Target: Antitoxin SocA-like Panacea domain-containing protein from Bradyrhizobium

Target sequence: MVFVIEAKMNIQDACDYIIVRLTEDGGFLNVLKLHKLLYYCQAWSLAFGRGPLFPQNSFQAWVHGPLSRAVYDRFVQTKAMYSSVGLPDVRQGFDPMGLTEADRAFINSVLEVYAPLSGDQLEEMTHREEPWIEARAGVSASSATWVSSLKQRSIA

Starting minibinder: DEDEEIKEEAKKLMKSNSPEIRKFNQKAFKKMLKKFGFSRKEIKKYLKELMALMGEDDEDLEEVLNLDDDDQ

This is the structural model for those sequences.
Amino acid sequence: MVFVIEAKMNIQDACDYIIVRLTEDGGFLNVLKLHKLLYYCQAWSLAFGRGPLFPQNSFQAWVHGPLSRAVYDRFVQTKAMYSSVGLPDVRQGFDPMGLTEADRAFINSVLEVYAPLSGDQLEEMTHREEPWIEARAGVSASSATWVSSLKQRSIA
Amino acid sequence: DEDEEIKEEAKKLMKSNSPEIRKFNQKAFKKMLKKFGFSRKEIKKYLKELMALMGEDDEDLEEVLNLDDDDQ
């Protein structure tokens, strides 16, 4: 199945882009919701046959649903899961227009669908979807089938 | 082929034991295909392919194709 050309990007660029897009006009975003939106960007990139959007990153199956270890490590010293994030949290010098038009369009499409939901609603959805359920059930480590999105199985 | 195996596993994203969540994600897929400029026939084809992996039939497909008629 070939929908689009494969895309790859740095997860921190997607993270900052989402923060800008959702908070620049005063919108609310917390750390939990940020992780879920990043997860759905990765998951839909795979579902569209584009490959893993963040090929060097994995999401771990935490109690709070899928979370990125890299993004968790970025915020853990200053933010709790329900802490808000906004423009002051964006990396200095980040420019949203530095992403390609195709990458922005892809992320925007995911945000249009999922950003109206709260972080708690998104968490609940992931708890009822197969990728998280399989990771939490302790399925065999030979489950290479999620190498790109849940490659490193970890239960928090 | 690893890419095809990854694609097959990624289609599991839309799998859920909750009918409500399955329909939400199927609707999300349809909306994103429309945003990417796919035709109605192409959307039906790709949605059918992914829903077949979930064990859903043509009646389920037609229901999802009609869920977005109040598109805004």

Every structure here, and every verdict on whether binding rises, falls or holds, is computed rather than measured.

## Trial 1

Q: Binder M32 packs against target W44, F48, S109 and V110, S16 hydrogen-bonds to target R128's backbone, E9 grazes target W146, and E49 has no steady partner. Is predicted binding worse or better with E9→T, S16→P, M32→N and E49→V?

A: Worse, with no reliable pose. A polar asparagine probably suits that oily patch poorly, though the mutations cannot be separated.

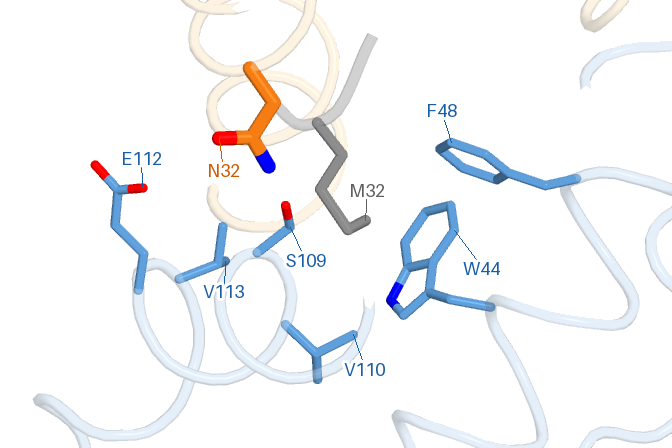
M32→N, overlaid on the earlier pose near target W44, F48 and V110, with the old side chain gray, the new orange and target residues blue. Each close-up shows one of several predicted models, with close polar atoms joined by dashes; the text follows the consensus of the predictions, so the two can differ.

## Trial 2

Q: Binder F29, in helix 2, rests on target W44 and F48. Is the F29→P variant predicted to bind more strongly or more weakly?

A: More weakly, and its placement is uncertain. Proline removes the aromatic packing and probably disrupts the helix too.

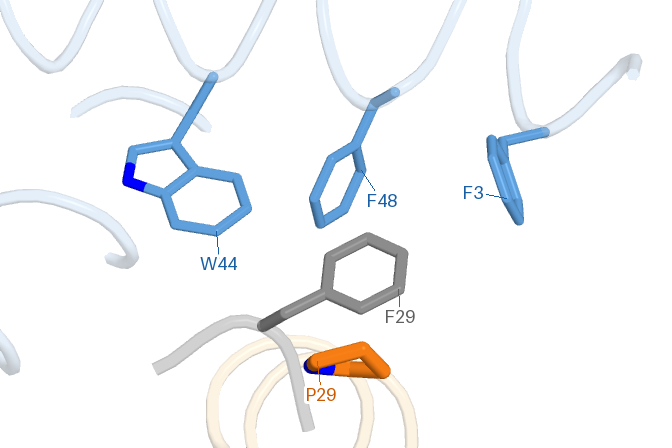
F29→P, overlaid on the earlier pose near target W44 and F48.

## Trial 3

Q: Binder F36 lies against target F48 and F106, and S16 bonds to target R128. K12 brushes target E130 and P131, and A28 brushes target W44, V113 and Y114. Do K12→N, S16→Y, A28→M and F36→V weaken predicted binding?

A: Yes, and no dependable pose emerges. Valine may underfill the aromatic site, while tyrosine and methionine may crowd theirs.

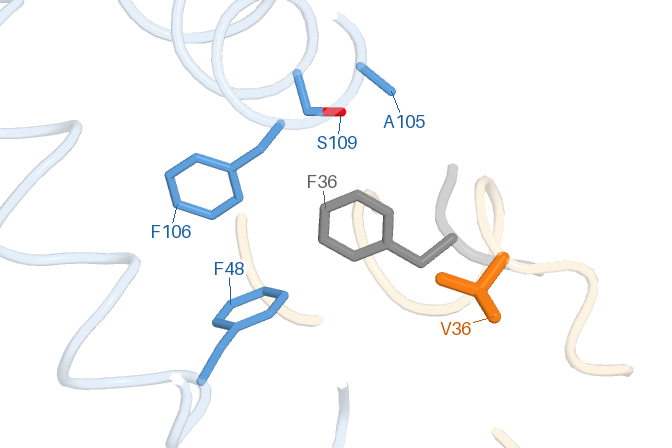
F36→V, overlaid on the earlier pose near target F48 and F106.

## Trial 4

Q: Binder A10 just reaches target A47, F29 packs against target W44 and F48, and E49 and L50 lack steady partners. Do A10→W, F29→I, E49→I and L50→Y hurt predicted binding?

A: Yes, they hurt, leaving no trustworthy pose. Tryptophan may be too large for position 10, and the ring at 29 is lost again.

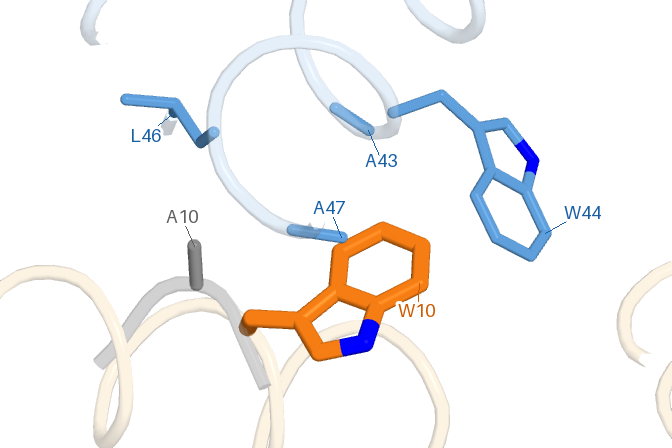
A10→W near target A43, W44, L46 and A47.

## Trial 5

Q: Binder N17, in the loop between helices 1 and 2, lightly touches target R128. Is N17→D a predicted help, a hindrance or neither?

A: A help, and it enters the working design. D17 forms a salt bridge with target R128. Aspartate keeps nearly the same shape, so the added negative charge is the likely reason.

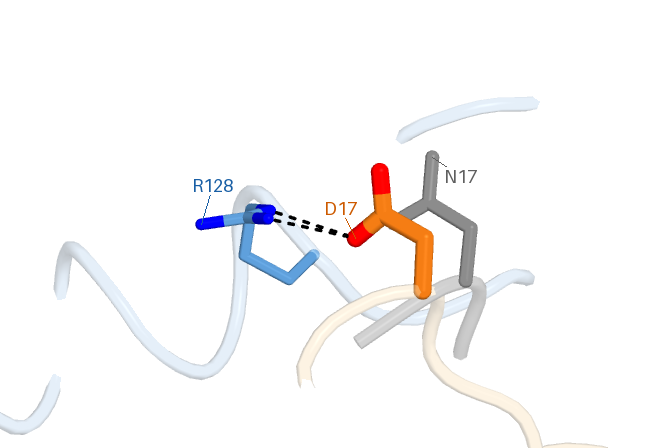
N17→D beside target R128.

## Trial 6

Q: Binder F36 nestles against target F48 and F106. Suppose F36→Y is introduced. What happens to predicted binding?

A: It weakens sharply, with no reliable pose. The only addition is a hydroxyl, which suggests this hydrophobic site has no room or hydrogen-bond partner for it.

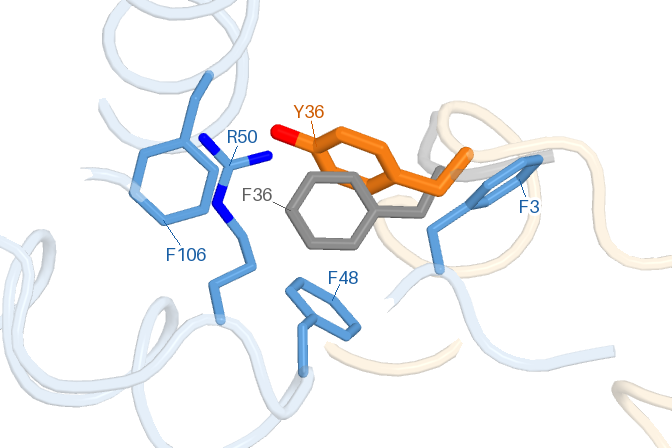
F36→Y near target F48, R50 and F106.

## Trial 7

Q: Binder M54, in helix 3, makes no steady target contact. Is predicted binding worse or better with M54→A?

A: Worse. A54 makes none either, but binder E9, K12 and L13 lose target W146, while L13 gains target A43. The effect seems indirect, perhaps through the binder's own packing.

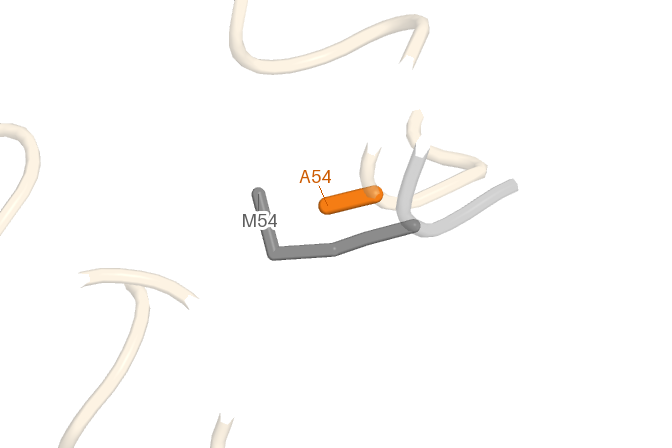
M54→A, with no target residue near enough to draw.

## Trial 8

Q: Binder E9 now touches target L46 and A47 and hydrogen-bonds to target W146. K12 meets target P131 and W146, I21 meets target M125 and R128, and N25 hydrogen-bonds to target E129. Do E9→I, K12→Y, I21→V and N25→Y give a stronger or weaker predicted binder?

A: A much weaker one, without a credible pose. Isoleucine cannot make glutamate's side-chain hydrogen bond, and either tyrosine may crowd the interface.

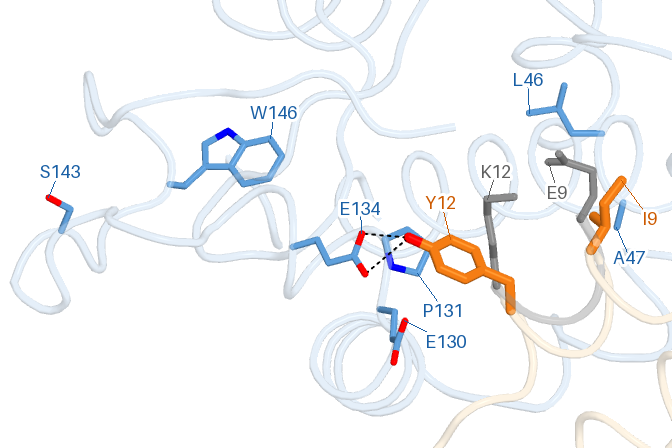
K12→Y and E9→I near target L46, A47, P131 and W146.

## Trial 9

Q: Binder E9 and N25 hydrogen-bond to target W146 and E129 respectively, A10 grazes target A47, and L33 leans on target F48. Do E9→V, A10→Q, N25→Y and L33→S make a weaker predicted binder?

A: Yes, far weaker, and the pose is unresolved. Serine probably leaves target F48 less covered. Tyrosine at 25 is again suspect, though never tested alone.

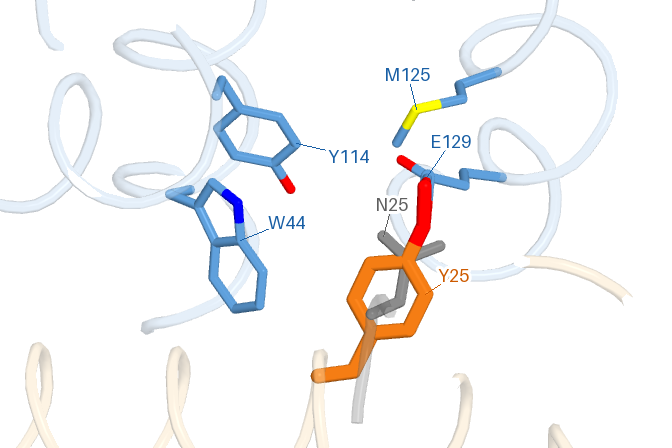
N25→Y near target W44, Y114, M125 and E129.

## Trial 10

Q: Binder F24, in helix 2, packs against target V113, Y114, L117 and M125. Does F24→K hurt predicted binding?

A: Yes, badly. K24 retains only target V113 and M125, and helix 1 loses target W146. A flexible, charged chain is probably a poor substitute for a broad ring in this hydrophobic pocket.

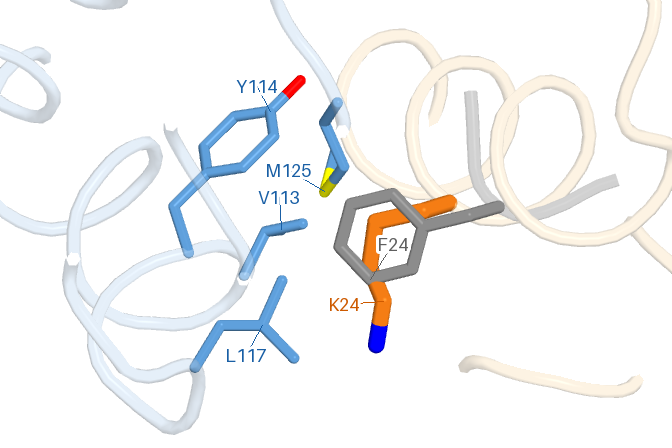
F24→K among target V113, Y114, L117 and M125.

## Trial 11

Q: Binder N25 hydrogen-bonds to target E129, F38 touches target V2, and E8 and E56 have no steady partners. Are E8→K, N25→H, F38→Y and E56→D a predicted help, a hindrance or neither?

A: A large help, and all four join the working design. H25 packs against target Y40, Y114 and E129, hydrogen-bonding to the latter two. Y38 meets target F3, while K8 and D56 remain free. The pose shifts, bringing binder A10 and L13 onto target L46. Histidine's compact, polar ring plausibly suits a site that is both aromatic and acidic, but its contribution is not isolated.

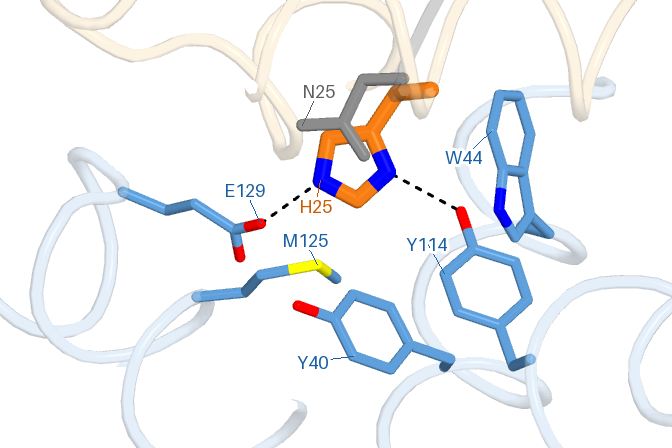
N25→H among target Y40, Y114 and E129.

## Trial 12

Q: Binder L13 contacts target A43, L46 and P131, M14 contacts target W44, H25 engages target Y40, Y114 and E129, and V64 has no steady partner. Suppose L13→F, M14→K, H25→N and V64→F are introduced. What is expected of binding?

A: It weakens greatly, with no reliable pose. Losing histidine's ring and placing a charge beside target W44 are both plausible causes.

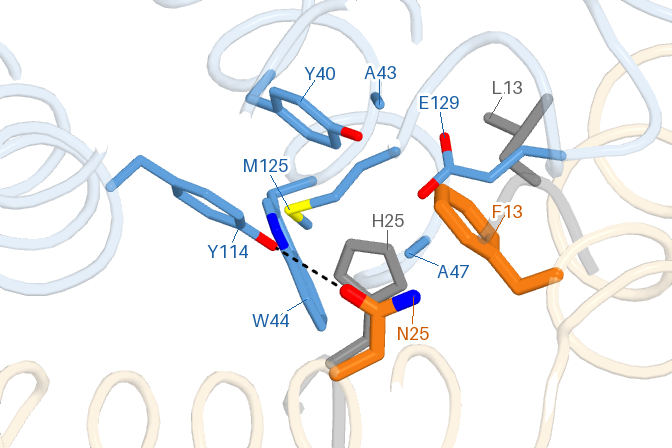
H25→N and L13→F near target Y40, A43, Y114 and E129.

## Trial 13

Q: Binder L13 sits on target A43, L46 and P131, I21 on target M125 and R128, and M32 on target W44, F48 and S109. Y46 grazes target M1. Is predicted binding worse or better with L13→E, I21→R, M32→W and Y46→F?

A: Much worse, and the binder cannot be placed with confidence. Two hydrophobic contacts become charged, and R21 may repel target R128. Tryptophan could also overfill position 32.

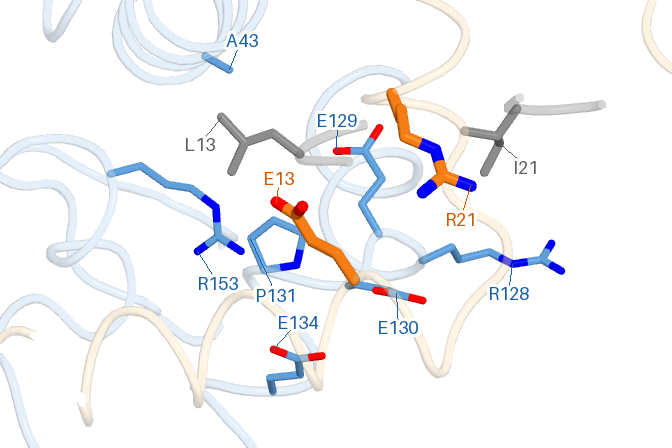
L13→E and I21→R, overlaid on the earlier pose near target A43, R128 and P131.

## Trial 14

Q: Binder F24 fills the pocket of target V113, Y114, L117 and M125. A10 touches target L46, Y38 touches target F3, and L50 brushes target W44. Do A10→Q, F24→A, Y38→W and L50→Y give a stronger or weaker predicted binder?

A: A far weaker one, in a different pose. A24 keeps only target L117, W38 meets target W146, and Q10 and Y50 lack steady contacts. Emptying the pocket probably removes an anchor.

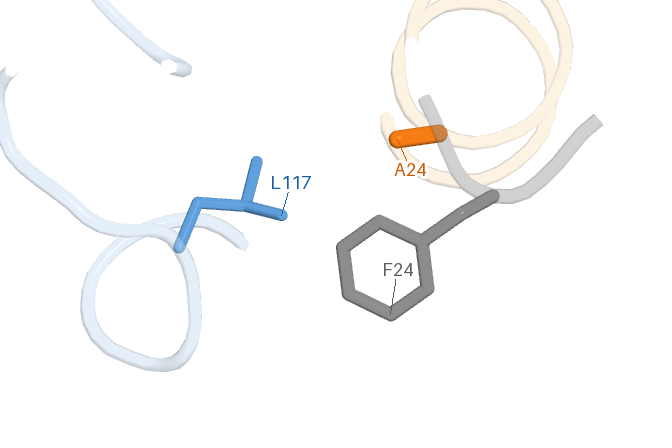
F24→A near target L117, with the old binder overlaid on the new pose.

## Trial 15

Q: Binder K11 grazes target A47, L13 contacts target A43, L46 and P131, F24 fills its pocket, and H25 hydrogen-bonds to target Y114 and E129. Do K11→E, L13→A, F24→A and H25→M weaken predicted binding?

A: Yes, greatly, and the pose shifts. E11 and A13 make no steady contact, A24 keeps only target V113, and binder K15 loses target E130. M25 packs against target W44, V110, V113 and Y114, but that apparently cannot offset the lost hydrogen bonds and smaller side chains.

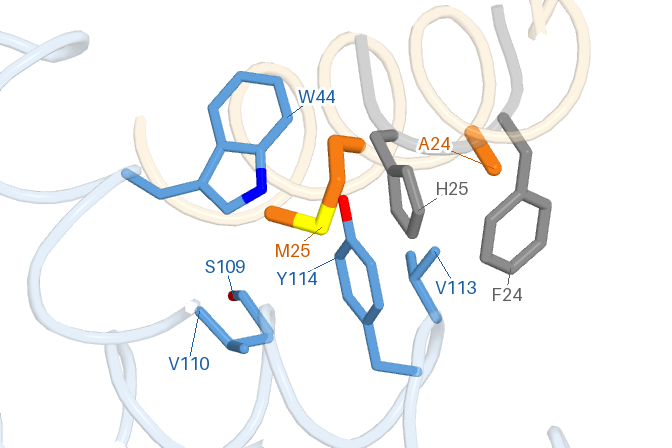
H25→M and F24→A near target W44, V113 and Y114, with the old binder overlaid on the new pose.

## Trial 16

Q: Binder L13 rests on target A43, L46 and P131, Y38 on target F3, and Y46 lightly on target M1. E9 now has no steady partner. Do E9→A, L13→F, Y38→F and Y46→K hurt predicted binding?

A: No, it is essentially unchanged, so the working design stands. F13 packs against target Y40, A43, W44 and P131, and A9 reaches target A144, while F38 and K46 lack steady contacts. Gains may balance losses. Phenylalanine can evidently fit at 13, which points toward the other mutations in trial 12.

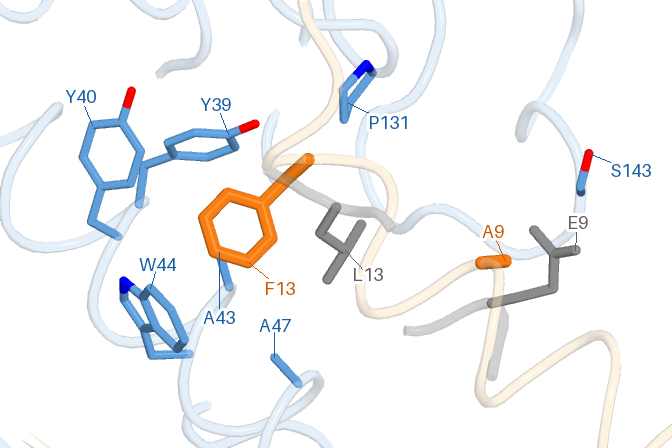
L13→F and E9→A near target Y40, A43, W44 and P131.

## Trial 17

Q: Binder K35 touches target S109 and forms a salt bridge with target E112. S16 engages target R128's backbone and E129, A10 meets target L46, and Y38 meets target F3. Are A10→I, S16→K, K35→V and Y38→A a predicted help, a hindrance or neither?

A: A major hindrance, with no dependable pose. Valine cannot form the salt bridge, and positions 10 and 16 may need small residues, though none of these is tested alone.

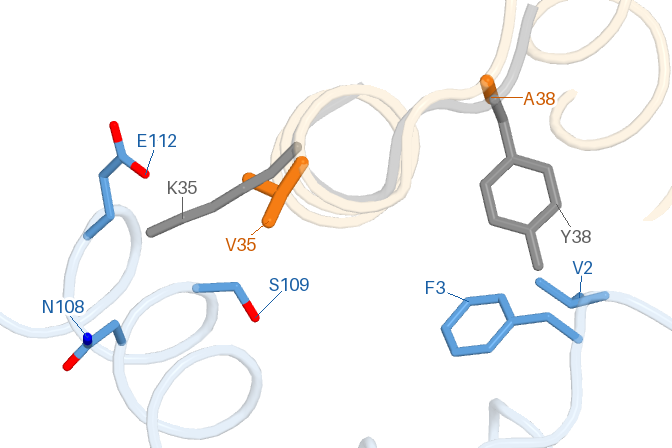
K35→V and Y38→A, overlaid on the earlier pose near target F3, S109 and E112.

## Trial 18

Q: Binder M14 packs against target W44, which L50 only brushes. K11 grazes target A47, and M54 has no steady partner. Suppose K11→L, M14→G, L50→M and M54→A are introduced. What happens to predicted binding?

A: It improves, and all four enter the working design. L11 packs against target A47 and M50 against target W44, while G14 and A54 have no steady contacts. Binder I6 gains target L46, and K7 gains target A47 and G49. Removing the side chain at 14 may let M50 take over its role. M54→A was unfavorable alone in trial 7, so it is either outweighed here or depends on context.

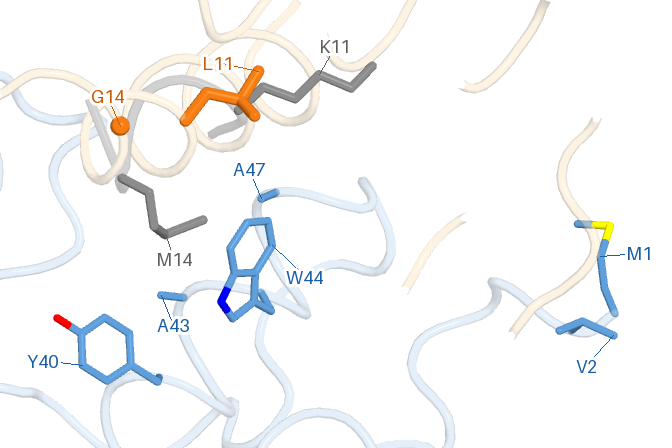
M14→G and K11→L near target A43, W44 and A47.

## Trial 19

Q: Binder V64, in helix 4, makes no steady target contact. Is predicted binding worse or better with V64→I?

A: Neither; it is about the same, and the mutation is not kept. I64 also stays off the target, so its extra methylene probably matters little.

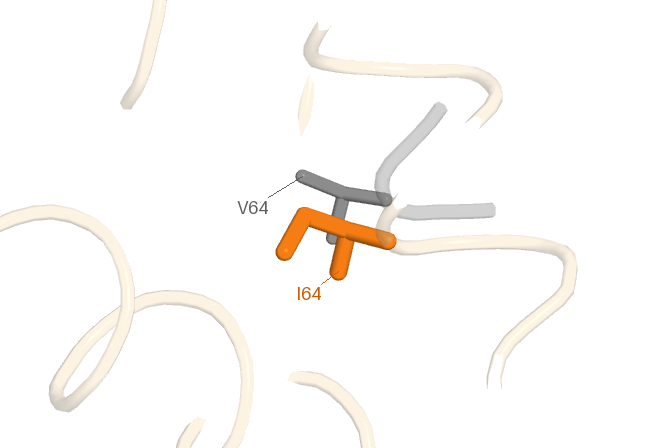
V64→I, with no target residue near enough to draw.

## What this target wants

The best design carries the mutations of trials 5, 11 and 18 and is predicted to bind far better than the start: DEDEEIKKEALKLGKSDSPEIRKFHQKAFKKMLKKFGYSRKEIKKYLKEMMALAGDDDEDLEEVLNLDDDDQ

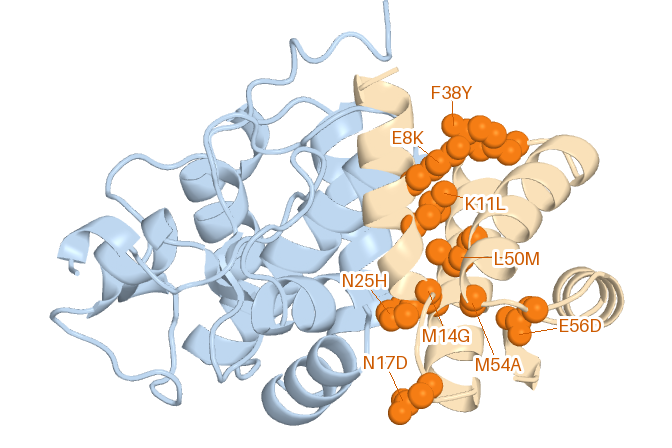
The final complex, with the target pale blue, the binder pale orange and mutated side chains as orange spheres.

The predictions favor a hydrophobic face on binder helix 2. F24 fills the pocket of target V113, Y114, L117 and M125, with I21 alongside. F29, M32, L33 and F36 cover target F48 and its neighbors W44 and F106. Helix 1 adds a small A10, L11 against target A47, and leucine or possibly phenylalanine at 13, while M50 also reaches target W44.

Around this core, they favor matched polar partners: binder D17 for target R128, H25 for target Y114 and E129, S16 for the target backbone at R128, and K35 for target E112. Binder K12 and K15 pair with target E130. Of these residues, only D17 has its benefit shown in isolation.

The clearest things to avoid are lysine at 24, proline at 29 and even an added hydroxyl at 36. Combined mutations also argue, less firmly, against bulk at 10 and 16, charge at 13 and 21, tyrosine at 25, and shrinking 13 or 24 to alanine.